# Mutating a nanobody against ribosomal protein L7ae

The target was 50S ribosomal protein L7ae from Nitrososphaerota: MWIKMSKVLEQVIKDSLSTKKCKIGGIAVLRSVKDSKLIVCSESLPVDTKNKITESAKSLNIPIYNFANTSMELGRFCKKPFKISVISIDNTSDSDISGVLEEINKEDDVKHG

Starting nanobody, numbered sequentially along the chain: QVQLVESGGGLVQAGGSLRLSCTASGRTSDLFAMAWFRQAPGKEREFLATVFLRNGSTYYMDSVKGRFTISRDKGKNTVYLQMDSLKPEDTAVYYCTANNPLDLTKKYWGQGTQVTVSS

Structure prediction before any mutation:
């Protein structure tokens, strides 16, 4: 069952792609965490790579959004003909992040588990 | 693991003021942002204000800008919502939220505090 990404996050990703202010893929993102303002991870990102990115992001205070679907769905969401396992965004403002949080926190936290 | 406890709710006359508090406990050093929401009976949950704990930046819903002020204490574990010029339509349960930077989709919620504004 899919959980739709917030409209604000969709716009943030779209803008980063059009201005080339992003990095795509586990290796590229891992090498550039310090320059990131927001990291979006799909469920398809290999666990080892996810752990390394998370460890680096924790030490640098870079926020992570865990996209609740596959790299194919994240690629489709970004309007790309290829899968995206992880994308880092270099130009997100605190205003944009506030909008993402508004949408996340507006919904009930219902877990399937 | 973080727990959030709201306080300061109650009954107040229209035109009055009220200050809500939200205290975070547990692993609070890893919190990214804290925010206030409210929900009136029969309505959707409504965003009010956010404060980012790293730099103190604040953001407000337009409809409450100028009447409500979000702030934090120097310990950075408590946030406040100062509500001025209260109206009956501000009657709601007010909720504090917080987000973990390592997964923004994982959020913490308080149990809520009731604010009732009588005419």
């Amino acid at each position: 069952m899919w959980i739709k990404m917030s409209k604000v996050l969709e716009q943030v990703i779209k803008d980063s792609l059009s201005t080339k202010k992003c990095k795509i893929g586990g290796i590229a993102v891992l090498r550039s965490v310090k320059d990131s303002k927001l990291i979006v991870c799909s469920e398809s990102l290999p666990v080892d790579t996810k752990n390394k990115i998370t460890e680096s992001a924790k030490s640098l205070n870079i926020p992570i959004y865990n996209f609740a679907n596959t790299s194919m769905e994240l690629g489709r969401f970004c309007k790309k003909p290829f899968k995206i396992s992880v994308i880092s965004i270099d130009n997100t403002s605190d205003s944009d992040i506030s909008g993402v949080l508004e949408e996340i926190n507006k919904e009930d936290d219902v877990k399937h588990g | 693991q973080v727990q959030l406890v709201e306080s300061g709710g109650g009954l107040v006359q229209a035109g009055g003021s009220l200050r809500l508090s939200c205290t975070a406990s547990g692993r609070t050093s890893d919190l990214f942002a804290m925010a206030w929401f409210r929900q009136a009976p029969g309505k959707e949950r409504e965003f009010l204000a956010t404060v980012f704990l790293r730099n103190g930046s604040t953001y407000y819903m337009d409809s409450v800008k100028g009447r409500f002020t979000i702030s934090r204490d120097k310990g950075k574990n408590t946030v406040y919502l100062q509500m001025d010029s209260l109206k009956p339509e501000d009657t709601a349960v007010y909720y504090c939220t917080a987000n973990n930077p390592l997964d923004l989709t994982k959020k913490y919620w308080g149990q809520g505090t009731q604010v009732t504004v009588s005419s």

All structures and mutation effects below came from computational prediction, not measurement.

## Isoleucine in place of Phe32, asparagine in place of Thr97, leucine in place of Asp103

In CDR1, Phe32 rested against the target's Pro63, Ile97 and Leu101. In CDR3, Thr97 grazed target Asn105, and Asp103 hydrogen-bonded to target Asn66. The mutant was a predicted regression from the starting design, which remained the current lead.

Asn97 gained a hydrogen bond to Asn105, and Leu103 moved onto target residues 63–65. However, Ile32 no longer reached the target's Ile97 or Leu101. Uncovering that hydrophobic patch may have been costly, though no mutation was isolated.

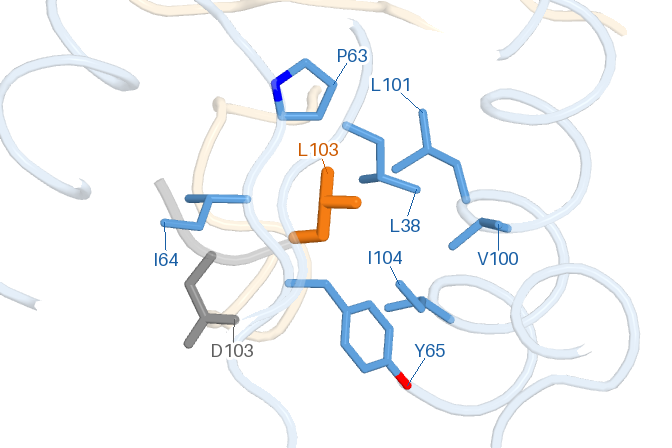
Leucine in place of Asp103 near target Pro63, Ile64 and Tyr65, with the old side chain gray, the new one orange and target residues blue. In every panel, a dashed line is a polar contact in that particular model; the description keeps to bonds found in a majority of the models.

## Glutamate in place of both Asp30 and Phe32, serine in place of Thr105

Asp30 in CDR1 only brushed target Lys58, Phe32 covered the hydrophobic patch, and Thr105 in CDR3 leaned on target Tyr65. These mutations were predicted to hurt binding and were dropped.

Glu30 and Ser105 behaved like their predecessors, while Glu32 made only glancing contact with Pro63. A carboxylate is a poor cover for a greasy surface, making position 32 the likeliest culprit.

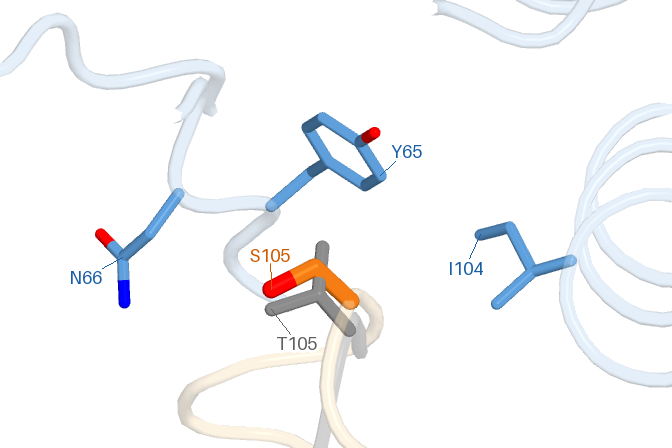
Serine in place of Thr105, with target Tyr65, Asn66 and Ile104.

## Arginine in place of Pro101

Pro101 in CDR3 made a main-chain hydrogen bond with target Ile64. The mutant's modelled affinity was higher than the current lead's, so it took over.

Arg101 kept that bond, touched target Asn61 and hydrogen-bonded to the backbone of target Lys58. The binder's Arg54 also formed a salt bridge with target Asp94. Reaching surface that proline's compact ring missed probably helped.

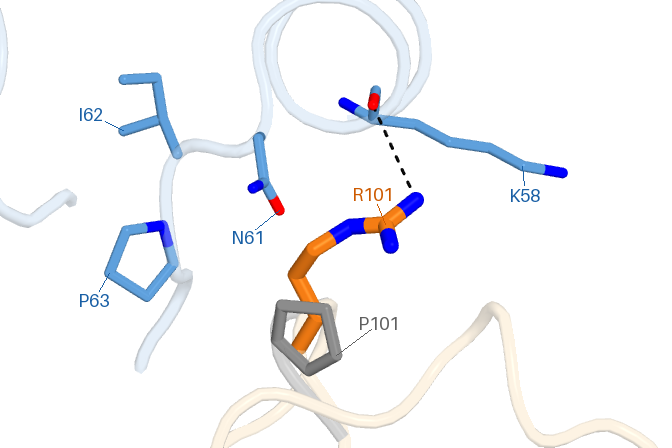
Arginine in place of Pro101, with target Lys58, Asn61, Ile62 and Pro63.

## Asparagine in place of Thr105

Thr105 lay against the ring of target Tyr65. Asparagine left predicted binding about where it was and was not kept.

Asn105 in the binder retained the ring contact and added a hydrogen bond to the target's Asn66 backbone, while Arg101 lost its bond to Lys58. The two may have cancelled.

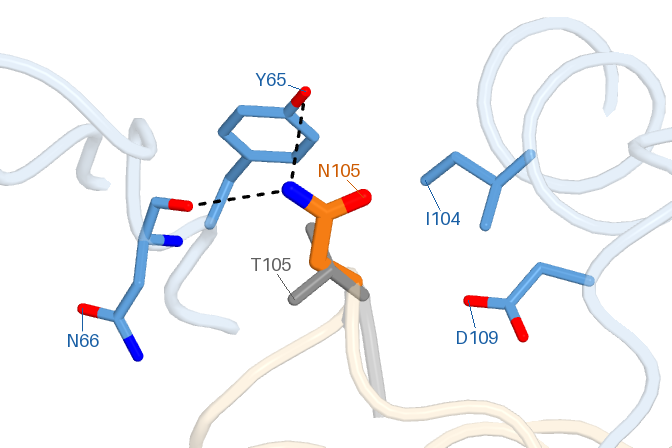
Asparagine in place of Thr105, with target Tyr65, Asn66 and Ile104.

## Threonine in place of Asn99, tyrosine in place of Leu102, arginine in place of Thr105

Within CDR3, Asn99 touched target Leu101 and hydrogen-bonded to target Asn105. Leu102 sat against the target's helical Thr54 and Lys58, and Thr105 against Tyr65. The computed effect on binding was a large reduction from the current lead, which stood.

Tyr102 and Arg105 preserved the old contacts, but Thr99 lost the hydrogen bond, and Arg101 again let go of Lys58. Position 99 was a reasonable suspect, though unproven by a triple mutant.

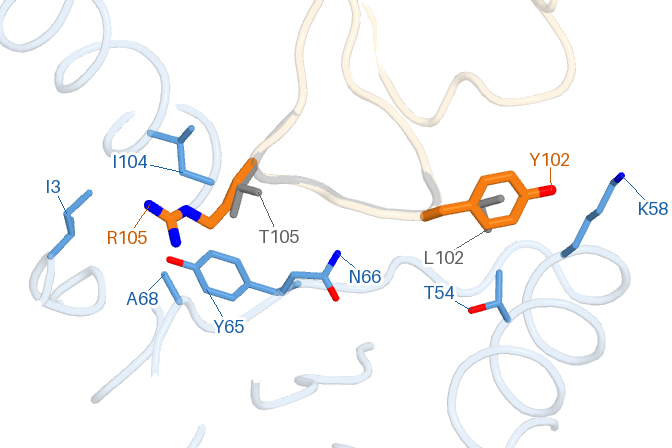
Tyrosine in place of Leu102 and arginine in place of Thr105, with target Thr54, Lys58, Tyr65 and Asn66.

## Tyrosine in place of Phe32, isoleucine in place of Arg54, methionine in place of Asn99

Phe32 covered the hydrophobic patch, Arg54 in CDR2 paired with target Asp94, and Asn99 bonded to target Asn105. Against the target, this mutant was a predicted step back and was discarded.

Tyr32 lost target Leu101, Ile54 traded the salt bridge for contact with target Asn61, and Met99 gave up the hydrogen bond. Any of these losses could have contributed.

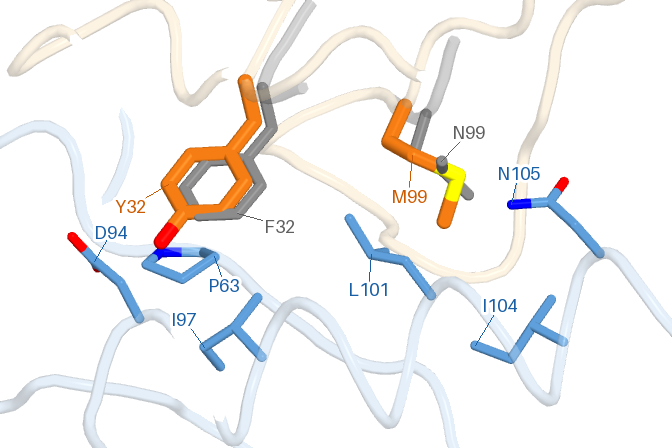
Tyrosine in place of Phe32 and methionine in place of Asn99, with target Pro63, Ile97, Leu101 and Asn105.

## Proline in place of Tyr59, isoleucine in place of Thr97, glutamate in place of Asp103

Tyr59 in CDR2 contacted target Ser98, Thr97 skimmed target Asn105, and Asp103 bonded to target Asn66. Together the mutations neither helped nor hurt predicted binding, and none was retained.

Pro59 still met Ser98, and the binder's Ile97 settled against Asn105. Glu103 swapped its Asn66 hydrogen bond for a main-chain one with target Ile64. These positions looked tolerant, although gains could have masked losses.

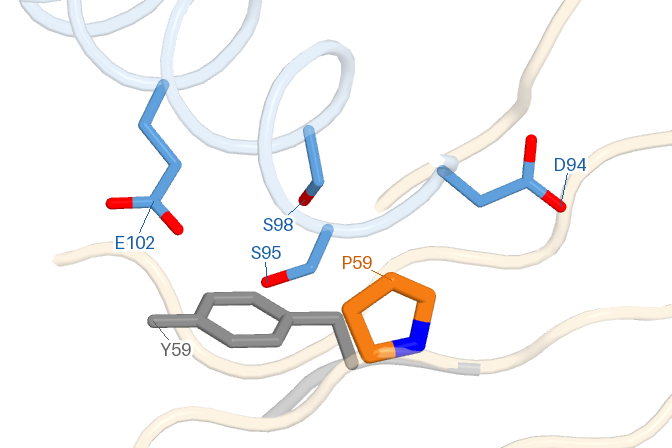
Proline in place of Tyr59, with target Asp94, Ser95 and Ser98.

## Threonine in place of Asn99

Asn99 lay beside target Leu101, with a hydrogen bond to target Asn105. The single mutant's expected affinity was lower than the current lead's, so asparagine stayed.

Thr99 kept the leucine contact but not the bond, and framework Phe37 lost touch with target Lys106. Threonine's shorter, branched side chain probably could not reach as the amide had.

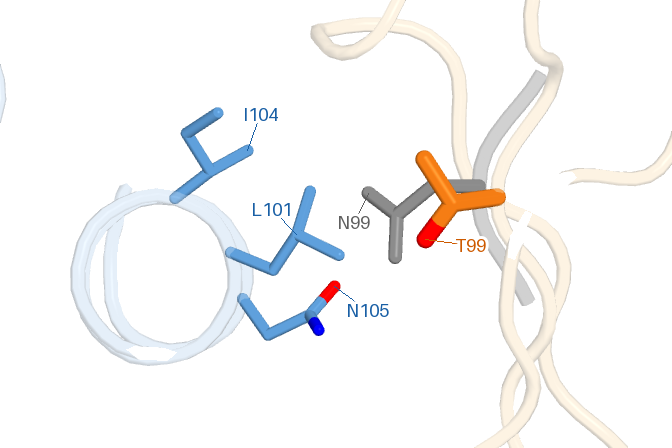
Threonine in place of Asn99, with target Leu101, Ile104 and Asn105.

## Arginine in place of Thr105

Thr105 rested on target Tyr65. Arginine alone left modelled binding essentially unchanged and was not adopted here.

Like asparagine, it held the ring contact and bonded to the target's Asn66 backbone. That bond seemingly added little, and the position appeared to accept quite different sizes.

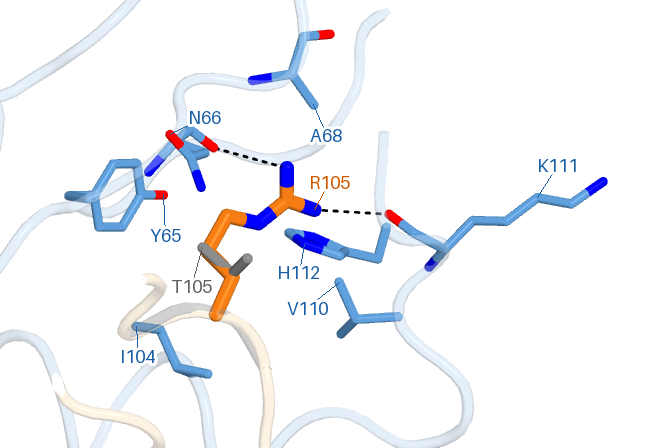
Arginine in place of Thr105, with target Tyr65, Asn66 and Ala68.

## Tyrosine in place of Asp103, lysine in place of Thr105, arginine in place of Lys107

Asp103 and Thr105 met target Asn66 and Tyr65, while Lys107 in CDR3 bonded to the backbone of target Ile104 and Glu107. The predicted effect on binding was neutral, and the current lead stayed.

Tyr103 had no stable contact, Lys105 shifted to target Ile104, and Asn99 lost its hydrogen bond. Arg107 formed salt bridges with target Glu102 and Asp109, which may have offset the losses.

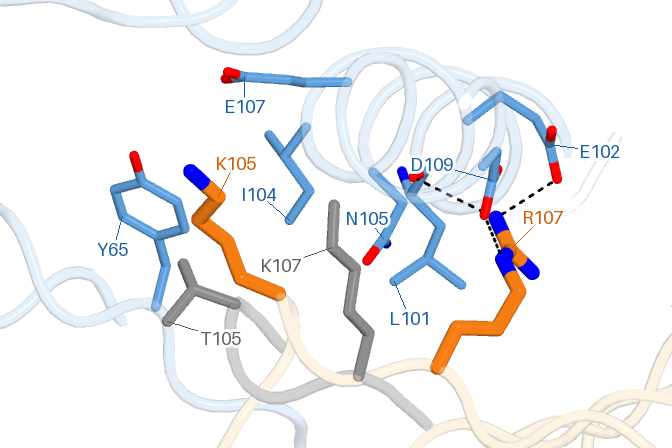
Lysine in place of Thr105 and arginine in place of Lys107, with target Glu102, Ile104 and Asp109.

## Phenylalanine in place of Leu104

Leu104 in CDR3 nestled against target Pro63 and Leu101, its main chain bonded to target Ile64. This mutant was a large predicted regression and was dropped.

Phe104 kept all those contacts and added the target's Leu38, Tyr65 and Ile97, so the contacts did not explain the result. Perhaps the rigid ring crowded a site that leucine already filled well.

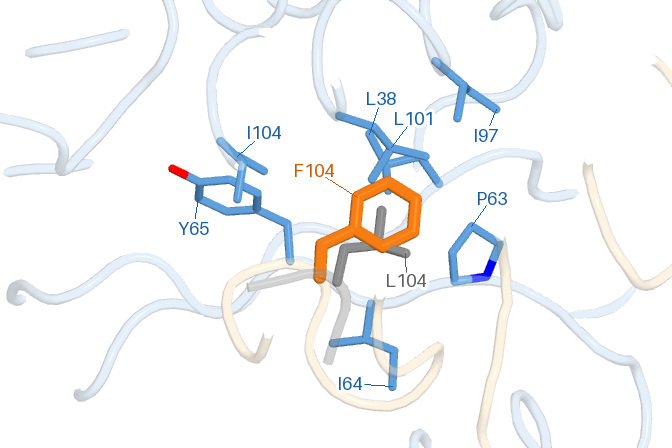
Phenylalanine in place of Leu104, with target Leu38, Pro63, Tyr65, Ile97 and Leu101.

## Tyrosine in place of Leu102, asparagine in place of Asp103, arginine in place of Thr105

Leu102 touched target Thr54 and Lys58, Asp103 bonded to target Asn66, and Thr105 met target Tyr65. The combination was predicted to help binding and became the current lead.

Tyr102 kept leucine's partners. Asn103 bonded to the backbone of target Ile64 and Asn66, and Arg105 to that of Asn66, plausibly fastening CDR3 along the target's strand. Arg105 alone had been neutral, but no single mutation could be credited. Tyr102 and Arg105 had also appeared alongside Thr99, which further implicated threonine in that mutant's drop.

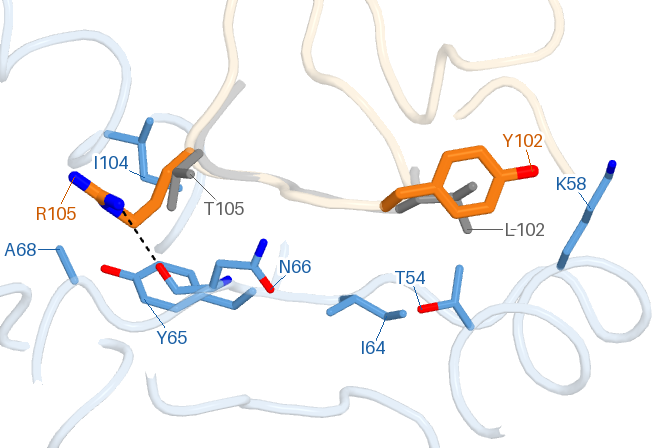
Tyrosine in place of Leu102 and arginine in place of Thr105, with target Thr54, Lys58, Tyr65 and Asn66.

## Threonine in place of Asn99, with the revised CDR3

Asn99 still touched target Leu101 and bonded to target Asn105. The mutant's computed affinity was far below the current lead's, and asparagine stayed.

The hydrogen bond vanished again. Tyr59 also lost target Asp94 and Ser95, and Tyr102 lost target Thr54, suggesting that Asn99 helped seat the wider interface.

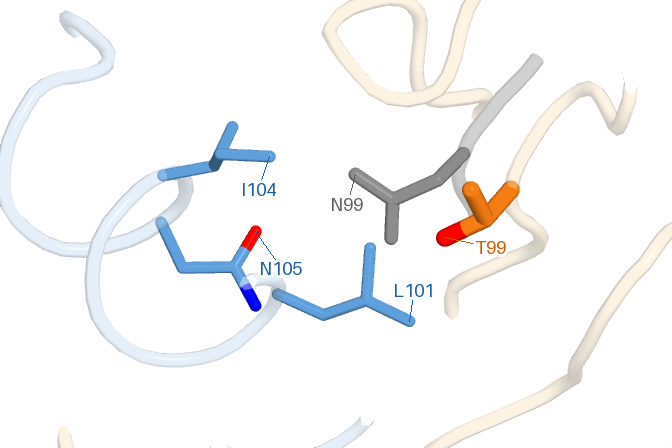
Threonine in place of Asn99, with target Leu101, Ile104 and Asn105.

## Aspartate in place of Ser29

Ser29 in CDR1 had no lasting contact with the target. Aspartate left predicted binding much as it was and was not kept.

Asp29 found no partner either, so its charge was probably too remote to matter.

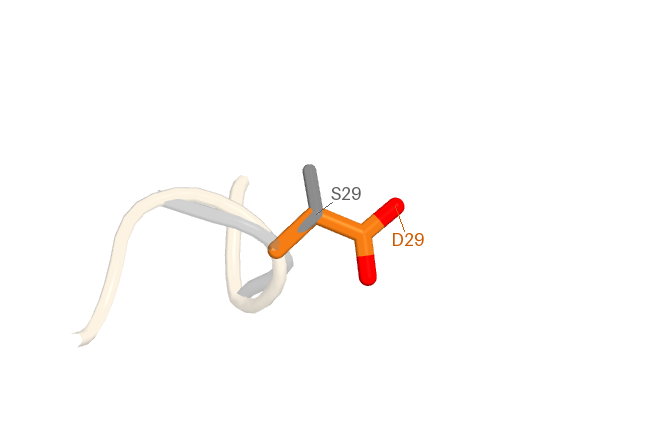
Aspartate in place of Ser29, with no target residue close enough to draw.

## Serine in place of Lys107

Lys107 bonded to the target's Ile104 backbone, touched its Asn105 and formed a salt bridge with its Asp108. The modelled effect on binding was an improvement, making this mutant the current lead.

Ser107 hydrogen-bonded to Asn105 and Asp108, while framework Phe37 and Trp109 regained contact with target Lys106 and Asn105, respectively. The small side chain may have let the framework settle closer, outweighing the lost salt bridge.

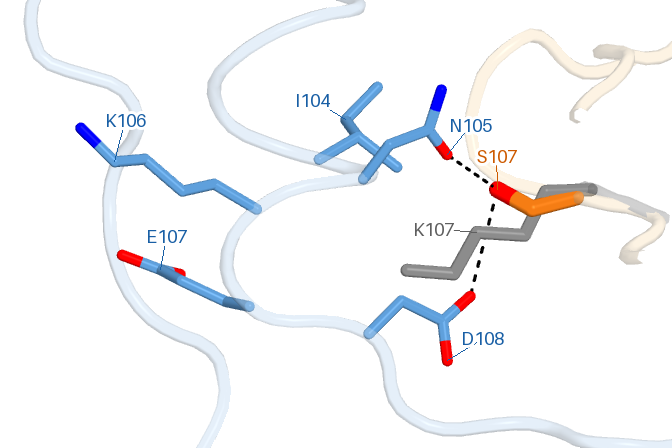
Serine in place of Lys107, with target Ile104, Asn105 and Asp108.

## Isoleucine in place of Arg101

Arg101 hydrogen-bonded to target Lys58 and Asn61 and, through its main chain, to Ile64. The mutant showed no real predicted change from the current lead, so arginine stayed.

Ile101 kept the main-chain bond and lay against target Lys58, Asn61, Ile62 and Pro63, while the binder's Asp30 and Tyr102 picked up polar contacts with Lys58. Covering this surface apparently mattered more than carrying a positive charge.

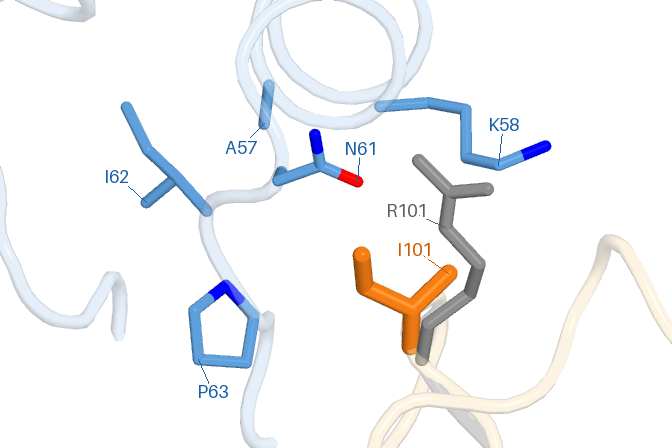
Isoleucine in place of Arg101, with target Lys58, Asn61, Ile62 and Pro63.

## Serine in place of Thr97, methionine in place of Asn103, phenylalanine in place of Leu104

Thr97 grazed target Asn105, Asn103 bonded along the target's strand, and Leu104 sat between target Pro63 and Leu101. These mutations were predicted to hurt binding badly and were discarded.

Ser97 changed little. Met103 took over the hydrophobic site, and Phe104 ended up against target Asn66 without its Ile64 bond. This apparent slip of the loop may have been responsible, although phenylalanine alone had already caused a large drop.

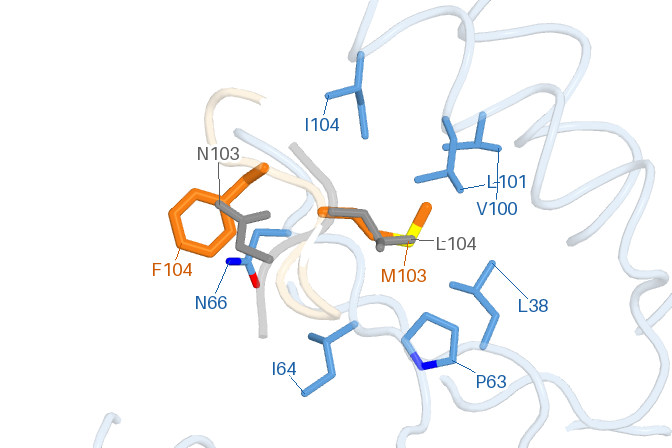
Methionine in place of Asn103 and phenylalanine in place of Leu104, with target Pro63, Ile64, Asn66 and Leu101.

## Tyrosine in place of Arg54

Arg54 bonded to the target's Asn61 backbone and formed a salt bridge with its Asp94. The mutant's expected affinity was about the same as the current lead's, and arginine was retained.

Tyr54 still touched Asn61 and hydrogen-bonded to Asp94, suggesting that a long neutral donor could stand in for the charge.

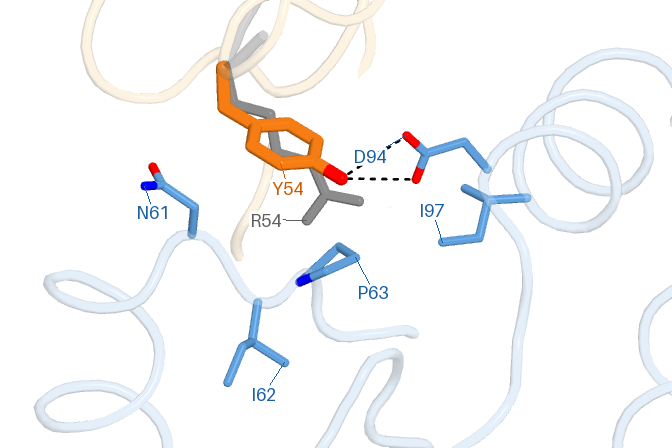
Tyrosine in place of Arg54, with target Asn61 and Asp94.

## The final design and what the target wants

The best design carried Arg101, Tyr102, Asn103, Arg105 and Ser107, all in CDR3. It had a confidently modelled interface and was predicted to bind far better than the start.

Final sequence: QVQLVESGGGLVQAGGSLRLSCTASGRTSDLFAMAWFRQAPGKEREFLATVFLRNGSTYYMDSVKGRFTISRDKGKNTVYLQMDSLKPEDTAVYYCTANNRYNLRKSYWGQGTQVTVSS

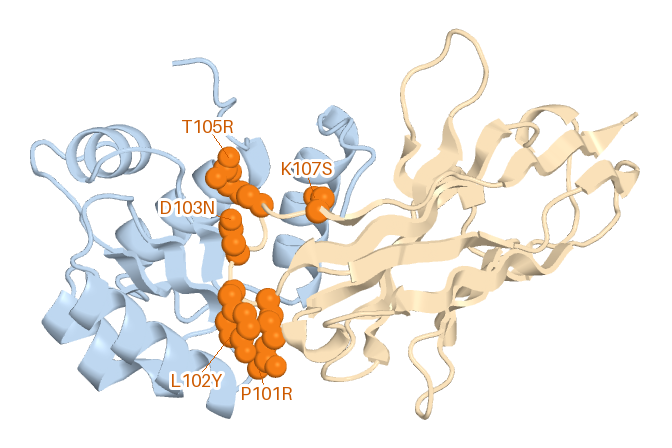
The final complex, with the target pale blue, the binder pale orange and the mutated side chains as orange spheres.

The predictions favored a CDR3 hydrogen-bonded along the target's strand at Ile64 and Asn66, beside hydrophobic cover for the target's Pro63, Ile97 and Leu101. Leu104 and Phe32 supplied that cover. Phenylalanine at 104 should be avoided despite its extra contacts, and every replacement of Phe32 fared worse, though always alongside other mutations.

On the target's helix around Asn105, the models preferred the amide of binder Asn99 to threonine, and a small hydroxyl at binder position 107 to lysine. Binder position 101 did better with arginine than proline, and isoleucine served about equally. Tyr102, Asn103 and Arg105 were supported as a set, with position 105 fairly permissive by itself.

In CDR2, Phe52 and Tyr59 lay against the target around Asp94 and Ser98, and either arginine or tyrosine at binder position 54 provided a donor for Asp94. Throughout, the predictions rewarded side chains that fitted their sites more reliably than added bulk or charge.